Editing a nanobody against a SPOR domain-containing protein

The target is a SPOR domain-containing protein: MTKYILVLYMCSMLSNNCPSSHYPGYQFETHTSCVEYGYRLAYGTFKNLEEMEEFEQEYIENSKIVVKFECKEINVPKPIVPPAKPKTNA

The starting nanobody, numbered sequentially along its chain: QVQLQESGGGLVQAGGSLRLSCAASGSTFSRLFMGWYRQAPGKLRELVAAINTFGITYYADSVKGRFTISRDNAKNTVYLQMNSLKAEDTAVYYCNAFLALGLRFYDYWGQGTQVTVSS

Predicted starting complex, target first:
């Protein structure tokens, strides 16, 4: 069974490097729904960086910080024996 | 930094309702991405509902139309209203806060509250 997971990345466009990532556990049945939510989550996450503040805002600007996301396809194994109790993979 | 305390779990008949609460302390609540996860015995933990800092919600397909997540920033509390409960909703429900701080991501978890739906 194909699902899409949403992964966030903290990136610097100055260094072209993404040293941090986070998977909050969102799963989607379609790539489109994952992407639609990903834009909202990445935007909200970036706005939280503004709240961290005065000493971080200059760093954010100078290092060209951006929050990116990726929707990764995963295949969740189908139950082999019992028809009634599906397993989920997070 | 962030501490989460769930309440409101219990035993309920199928078709009934429960409201879970999660009180947060130790950070600016209005900037937390809040979520409810659940884990049934022998299963992986799954995201049930989430609400971002702008009030945009996410629901797992299995609970859409039955569950409602909301937040009250004045009380530093997030709620999960669970209606039309089914046996498959039986699980331990965990509150989660997600925070980006210092260019890192942090998850904070409550201890969980048991929800049991009897037929």
């Amino acid at each position: 069974m194909t699902k899409y997971i949403l992964v966030l990345y903290m990136c610097s466009m100055l260094s072209n490097n993404c040293p941090s990532s986070h998977y909050p556990g969102y799963q989607f049945e379609t790539h489109t729904s994952c992407v639609e939510y990903g834009y909202r989550l990445a935007y909200g996450t970036f706005k939280n960086l503004e709240e961290m503040e005065e000493f971080e805002q200059e760093y954010i600007e100078n290092s060209k910080i951006v929050v990116k996301f990726e929707c990764k396809e995963i295949n969740v194994p189908k139950p082999i024996v019992p028809p009634a109790k599906p397993k989920t993979n997070a | 930094q962030v501490q989460l305390q769930e309440s409101g779990g219990g035993l309920v008949q199928a078709g009934g309702s429960l409201r879970l609460s999660c009180a947060a302390s130790g950070s600016t609540f209005s900037r937390l991405f809040m979520g409810w996860y659940r884990q049934a015995p022998g299963k992986l933990r799954e995201l049930v509902a989430a609400i971002n800092t702008f009030g945009i919600t996410y629901y797992a397909d299995s609970v859409k139309g039955r569950f409602t997540i909301s937040r009250d920033n004045a009380k530093n509390t997030v709620y999960l209203q669970m209606n039309s409960l089914k046996a498959e909703d039986t699980a331990v429900y965990y509150c989660n806060a997600f925070l980006a701080l210092g260019l890192r991501f942090y998850d904070y978890w409550g201890q969980g509250t048991q929800v049991t739906v009897s037929s």

All structures and binding outcomes here are computed, and none has been checked by experiment.

What does L101R do in the nanobody's CDR3 loop, where Leu101 rests against the target's Met52? The edit is predicted to improve binding greatly, and this design becomes the reference for the next step. Arg101 keeps the Met52 contact and adds a salt bridge to the target's Glu56, while a second bridge appears between binder Asp61 and target Lys3. Arginine probably suits the spot because its stem can lie against methionine while its charged tip reaches the acid.

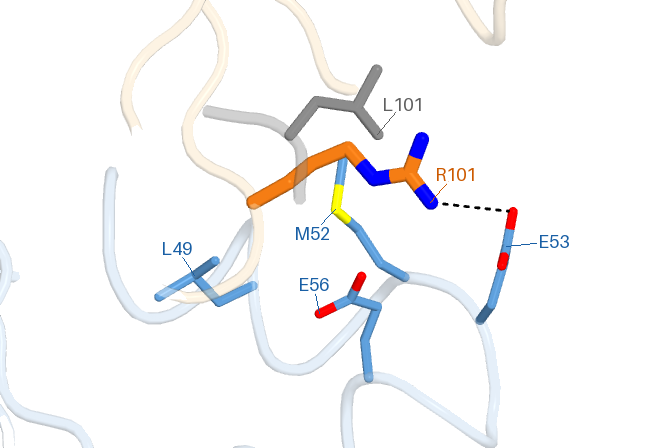
L101R near the target's Met52 and Glu56, with the old side chain in gray, the new one in orange and target residues in blue. Only one of the repeated predictions is pictured each time, with dashes for its possible hydrogen bonds; the description keeps to bonds found in a majority of the models.

How does F105H fare, given that Phe105 in CDR3 touches the target's Leu8, Tyr9, Met10, Ser20, Ser21 and His22? The modelled interaction gets far weaker, and the reference stands. No reliable bound arrangement emerges, so the new contacts are unknown. A smaller, more polar ring may be a poor match for these partly hydrophobic strands.

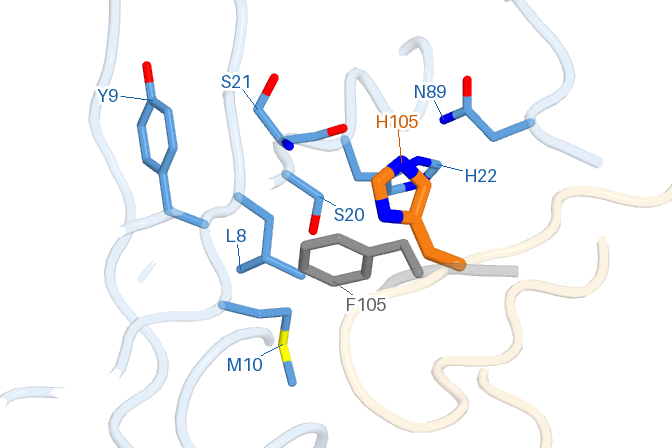
F105H beside target residues 8 to 10 and 20 to 22.

What happens with F33N/L103G? Phe33 in CDR1 lies on the target's helical Leu41, Gly44 and Thr45, while Leu103 in CDR3 touches Met10, Cys11, Pro19 and Ile65 and makes a backbone hydrogen bond to Ser20. Predicted binding hardly changes, and the pair is not kept. Both new residues only graze the target, and the binder's Arg101 loses its salt bridge. A new backbone bond from binder Phe105 to target Ser20 may compensate, but the contacts do not fully explain the tolerance.

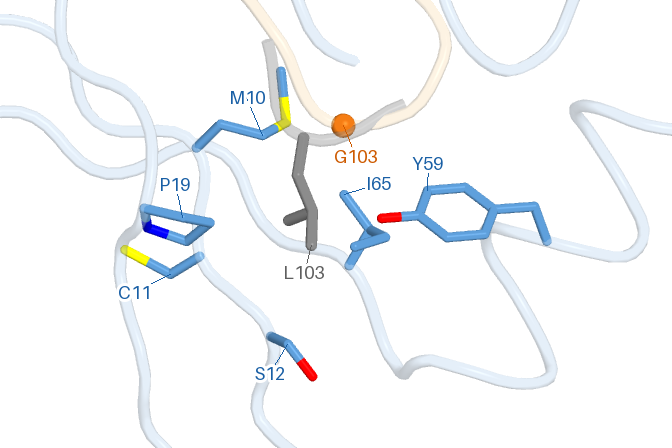
L103G with the target's Met10, Cys11, Pro19 and Ile65.

What about N52D/I56F in CDR2, where Asn52 has no steady partner and Ile56 meets the target's Tyr37 and Arg40? Together they are predicted to strengthen binding, and both join the reference. Asp52 still has no lasting contact, and Phe56 touches only Arg40. An aromatic face against arginine, or extra negative charge in the neighbourhood, could help, but neither edit can be credited separately.

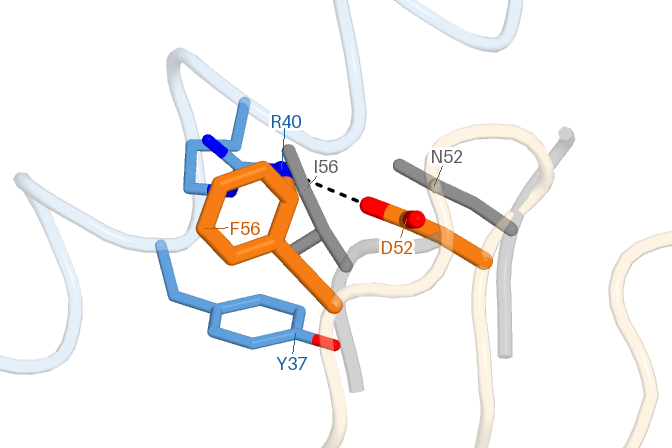
N52D/I56F with the target's Tyr37 and Arg40.

How does R31Q play out in CDR1? Arg31 leans on the target's Asn48 and Glu51 and makes a backbone hydrogen bond to Asn48. The edit is predicted to impair binding and is dropped. Gln31 keeps both interactions with Asn48 but loses Glu51, and binder Leu103 slips off target Cys11 and Ser12 toward Tyr59. Removing a positive charge beside a glutamate is a plausible cause.

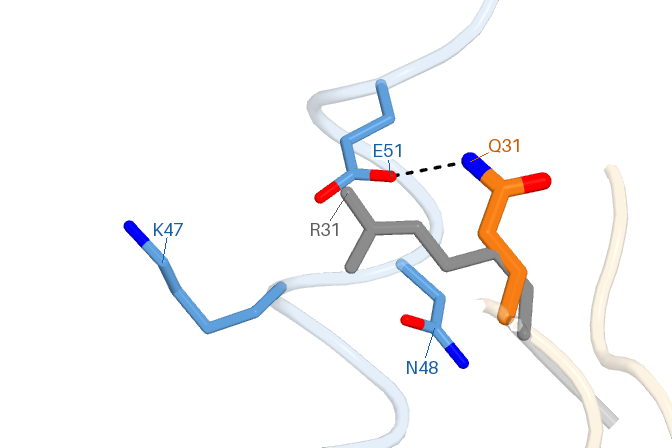
R31Q near the target's Lys47, Asn48 and Glu51.

What comes of F98W, at a CDR3 position where phenylalanine touches the target's Leu8, His22 and Pro24? The modelled interaction gets stronger, so Trp98 enters the reference. It retains those partners and also reaches the target's Leu41. The larger ring system likely fills more of the space between the strands and the helix.

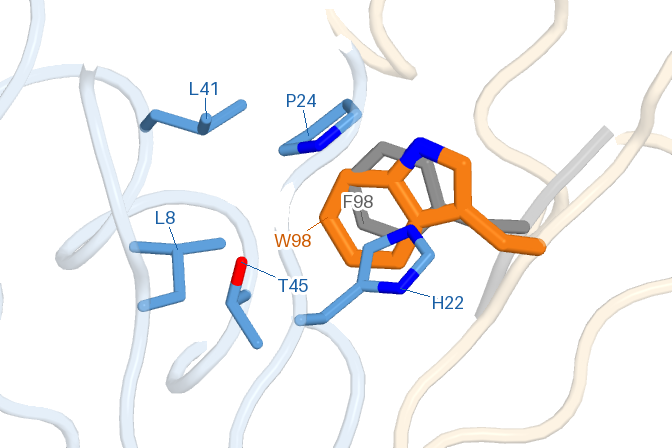
F98W among the target's Leu8, His22, Pro24 and Leu41.

What does R31K do? In the current reference, Arg31 touches the target's Asn48 and Met52 and forms hydrogen bonds with Asn48 and the backbone of Glu51. Binding is predicted to stay about level, and arginine remains. Lys31 holds on to Asn48 and forms a salt bridge with Glu51. Set beside the glutamine result, this suggests that the positive charge matters more than which residue supplies it.

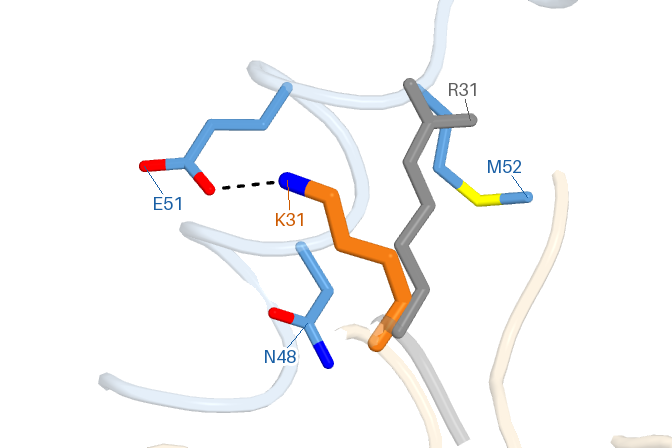
R31K with the target's Asn48, Glu51 and Met52.

And F105T, replacing the ring that spans target residues 8 to 10 and 20 to 22? It is predicted to weaken binding, so Phe105 stays. Threonine reaches only Met10 and His22 on the target, and binder Arg31 loses its bond to the Glu51 backbone. A short side chain apparently cannot cover both strands as fully.

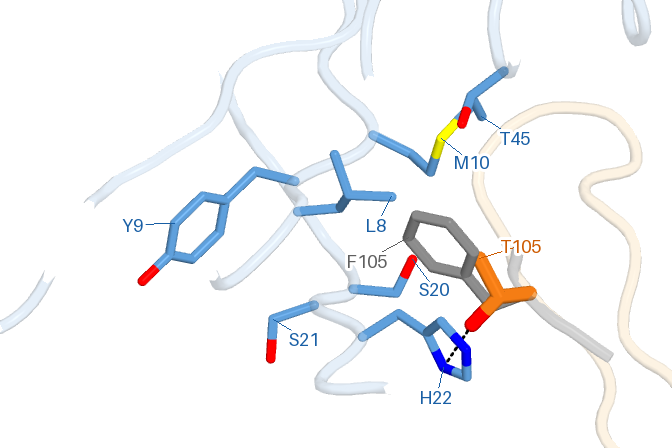
F105T with the target's Leu8, Met10, Ser20 and His22.

Where does D107E lead, at a CDR3 aspartate that now only brushes the target's His22? The modelled interaction is essentially unchanged, as is the reference. The longer glutamate settles against His22, but that contact seems to add little.

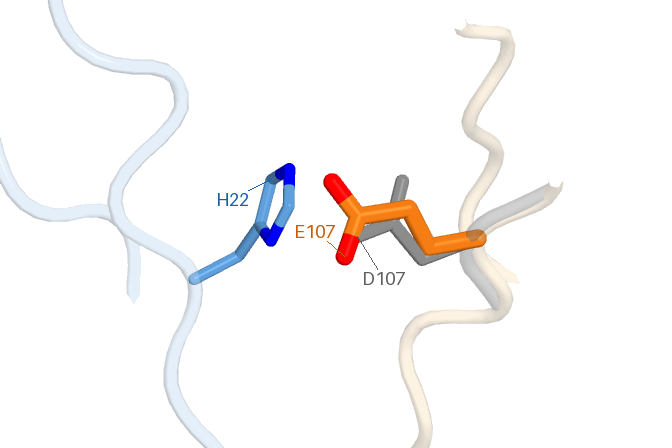
D107E next to the target's His22.

What is the effect of F56Y, on the CDR2 ring that rests against the target's Arg40? Predicted binding is much the same, and Phe56 is retained. Tyrosine makes the same contact, and its hydroxyl finds no new target partner, which probably makes the two rings interchangeable.

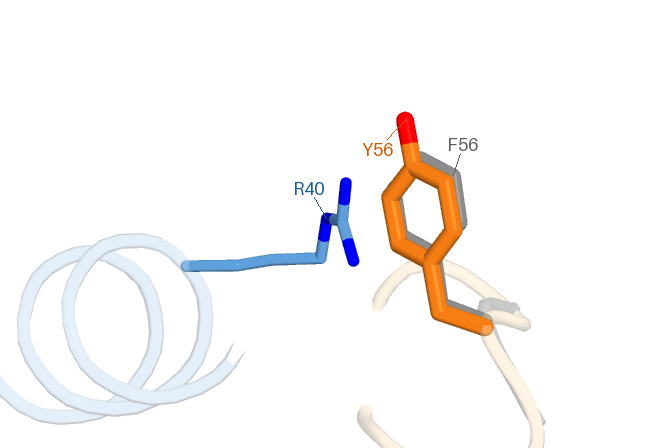
F56Y beside the target's Arg40.

How does the pair Y58K/W98E fare? Tyr58 in CDR2 lies on the target's Tyr26 and Phe28 and hydrogen-bonds to the Gln27 backbone, while Trp98 sits among Leu8, His22, Pro24 and Leu41. The pair is predicted to impair binding severely and is discarded. The complex has no dependable geometry from which to read contacts. Putting charges on two largely nonpolar patches is probably costly, though this step cannot divide the blame.

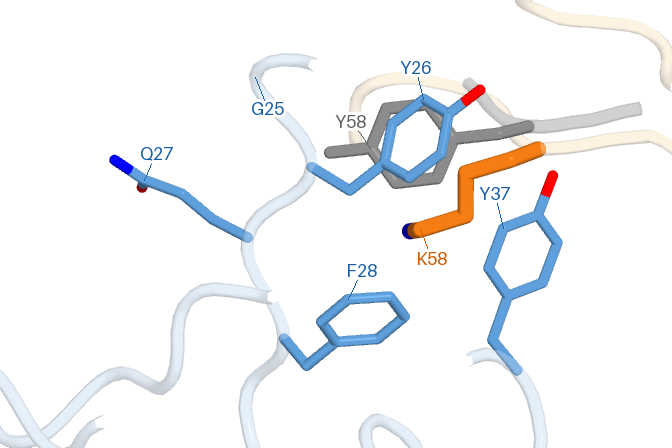
Y58K with the target's Tyr26, Gln27 and Phe28.

What follows from F33E/D107F, with Phe33 on the target's Leu41 and Thr45 and Asp107 just grazing His22? The modelled interaction holds roughly steady, and neither edit is adopted. Glu33 makes only glancing contacts, Phe107 rests on His22, and binder Arg31 lets go of target Asn48. Gains and losses may cancel, but this is the second pair to remove Phe33 without a clear cost.

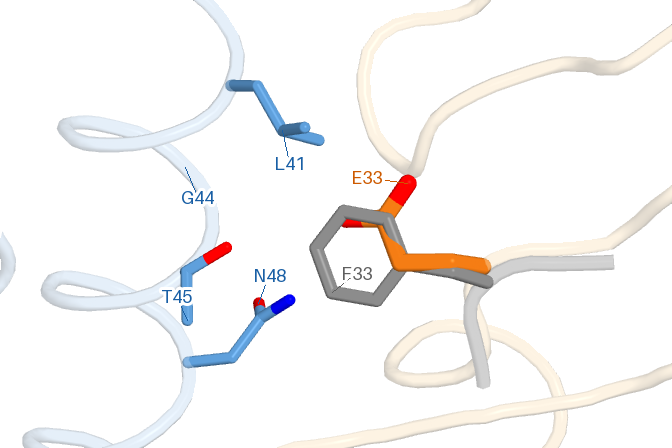
F33E near the target's Leu41, Gly44, Thr45 and Asn48.

What about L103I/D107T? Leu103 touches the target's Met10, Cys11, Ser12, Pro19 and Ile65 and bonds through its backbone to Ser20, while Asp107 skims His22. No real change in binding is predicted, so the reference carries on. Ile103 keeps these partners except Cys11 and Ser20, and Thr107 remains marginal. Binder Phe105 again picks up a backbone bond to target Ser20, which may offset the loss.

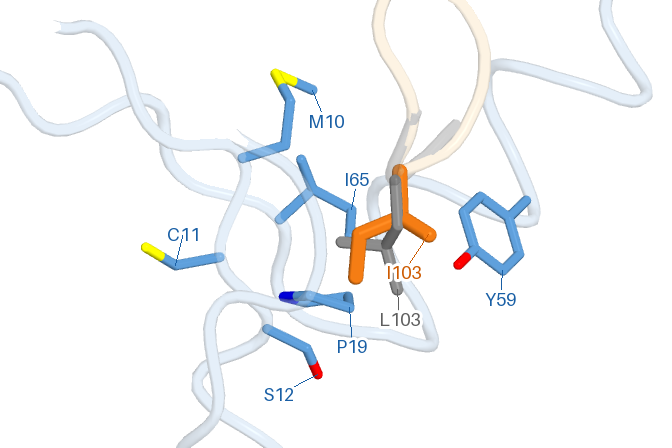
L103I with the target's Met10, Ser12, Pro19 and Ile65.

What does Y58N do to the tyrosine's hold on the target's Tyr26, Gln27 and Phe28? The modelled interaction gets weaker, and Tyr58 stays. Asparagine touches only Tyr26, giving up both Phe28 and the hydrogen bond to Gln27. Although it can form hydrogen bonds, it probably lacks the reach and flat surface this loop favors.

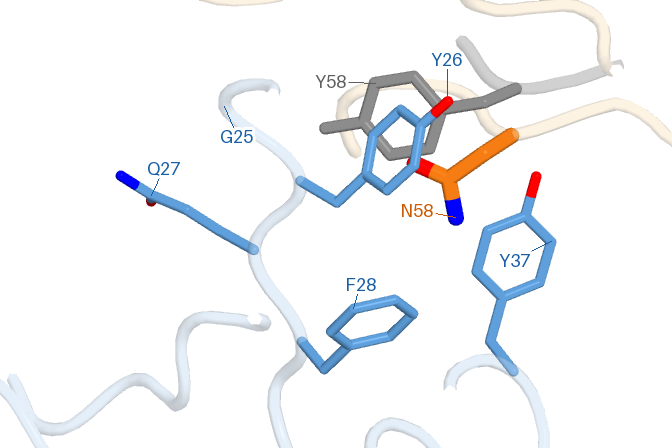
Y58N beside the target's Tyr26, Gln27 and Phe28.

How does F105V fare in place of the phenylalanine lying across the target's strands, from Leu8 and Met10 to His22? Valine is predicted to impair binding and is not carried forward. It touches only the target's His22, and binder Arg31 again loses its bond to Glu51. Valine and threonine suggest that size matters here, while histidine suggests that the ring should also be nonpolar.

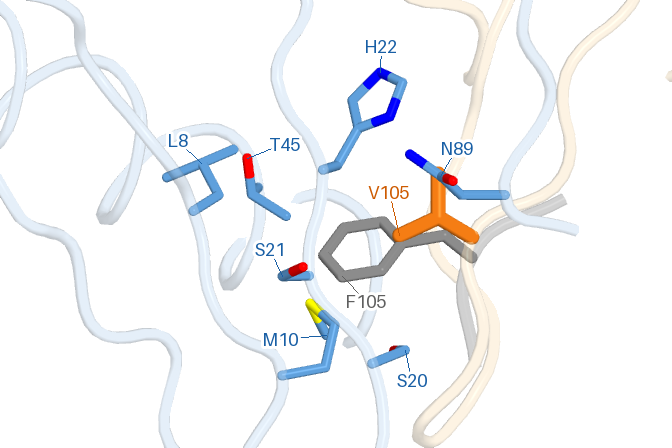
F105V with the target's Leu8, Met10, Ser20 and His22.

What happens with W98S, where tryptophan contacts the target's Leu8, His22, Pro24 and Leu41? This edit is predicted to weaken binding sharply, leaving the reference as it is. Serine scarcely reaches His22 and misses the rest, and the binder's Arg31 and Phe56 lose their side-chain packing against target Asn48 and Arg40. The large ring probably both fills a hollow and steadies the wider interface.

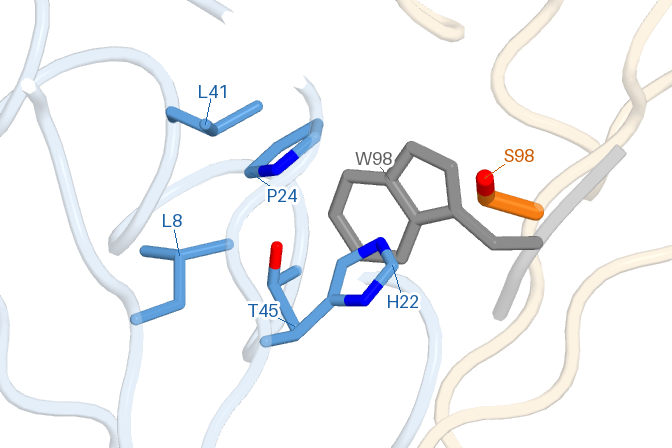
W98S among the target's Leu8, His22, Pro24 and Leu41.

What comes of F54L/Y58N in CDR2? Phe54 lies against the target's helical Tyr43 and Gly44, and Tyr58 engages Tyr26, Gln27 and Phe28. The modelled interaction becomes much weaker, and the pair is rejected. Leu54 just brushes Tyr43, Asn58 touches only the target's Tyr37, and the bridge from binder Asp61 to target Lys3 disappears. Since Y58N alone costs less, Phe54 probably contributes too, perhaps by lying flat where glycine leaves the helix surface open.

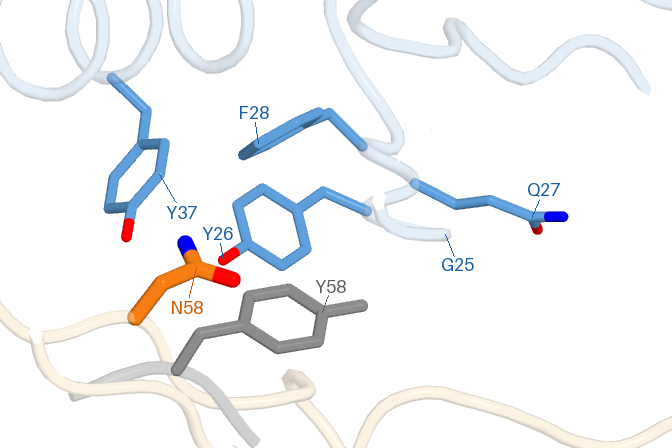
Y58N with the target's Tyr26, Gln27, Phe28 and Tyr37.

The best design overall carries N52D/I56F/F98W/L101R and is predicted to bind far more strongly than the starting nanobody, with a confidently modelled interface.

Its sequence is: QVQLQESGGGLVQAGGSLRLSCAASGSTFSRLFMGWYRQAPGKLRELVAAIDTFGFTYYADSVKGRFTISRDNAKNTVYLQMNSLKAEDTAVYYCNAWLARGLRFYDYWGQGTQVTVSS

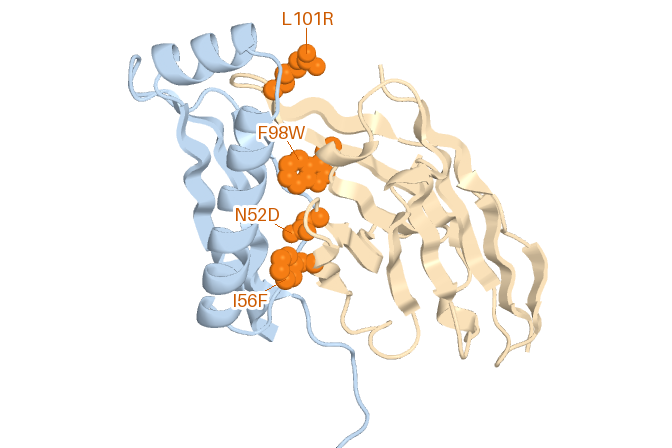
The final complex, with the target in pale blue, the binder in pale orange and the side chains that differ from the start as orange spheres.

For this target, the predictions favor large aromatic side chains at the core of the interface. Binder Trp98 fills the space by target Leu8, His22, Pro24 and Leu41, Phe105 spans the strands around Met10 and His22, and Tyr58 covers the loop from Tyr26 to Phe28. Phe54 is probably worth keeping against the helix. Positive charges are favored near the target's glutamates, with arginine at binder position 101 for Glu56 and arginine or lysine at 31 for Glu51.

Binder position 56 accepts phenylalanine or tyrosine against target Arg40, with Asp52 retained as part of the same predicted gain. Positions 33, 103 and 107 look more forgiving, although the evidence for 33 and 103 comes only from paired edits. The predictions argue against shrinking the rings at 58, 98 or 105, replacing them with polar or charged side chains, or removing the positive charge at 31.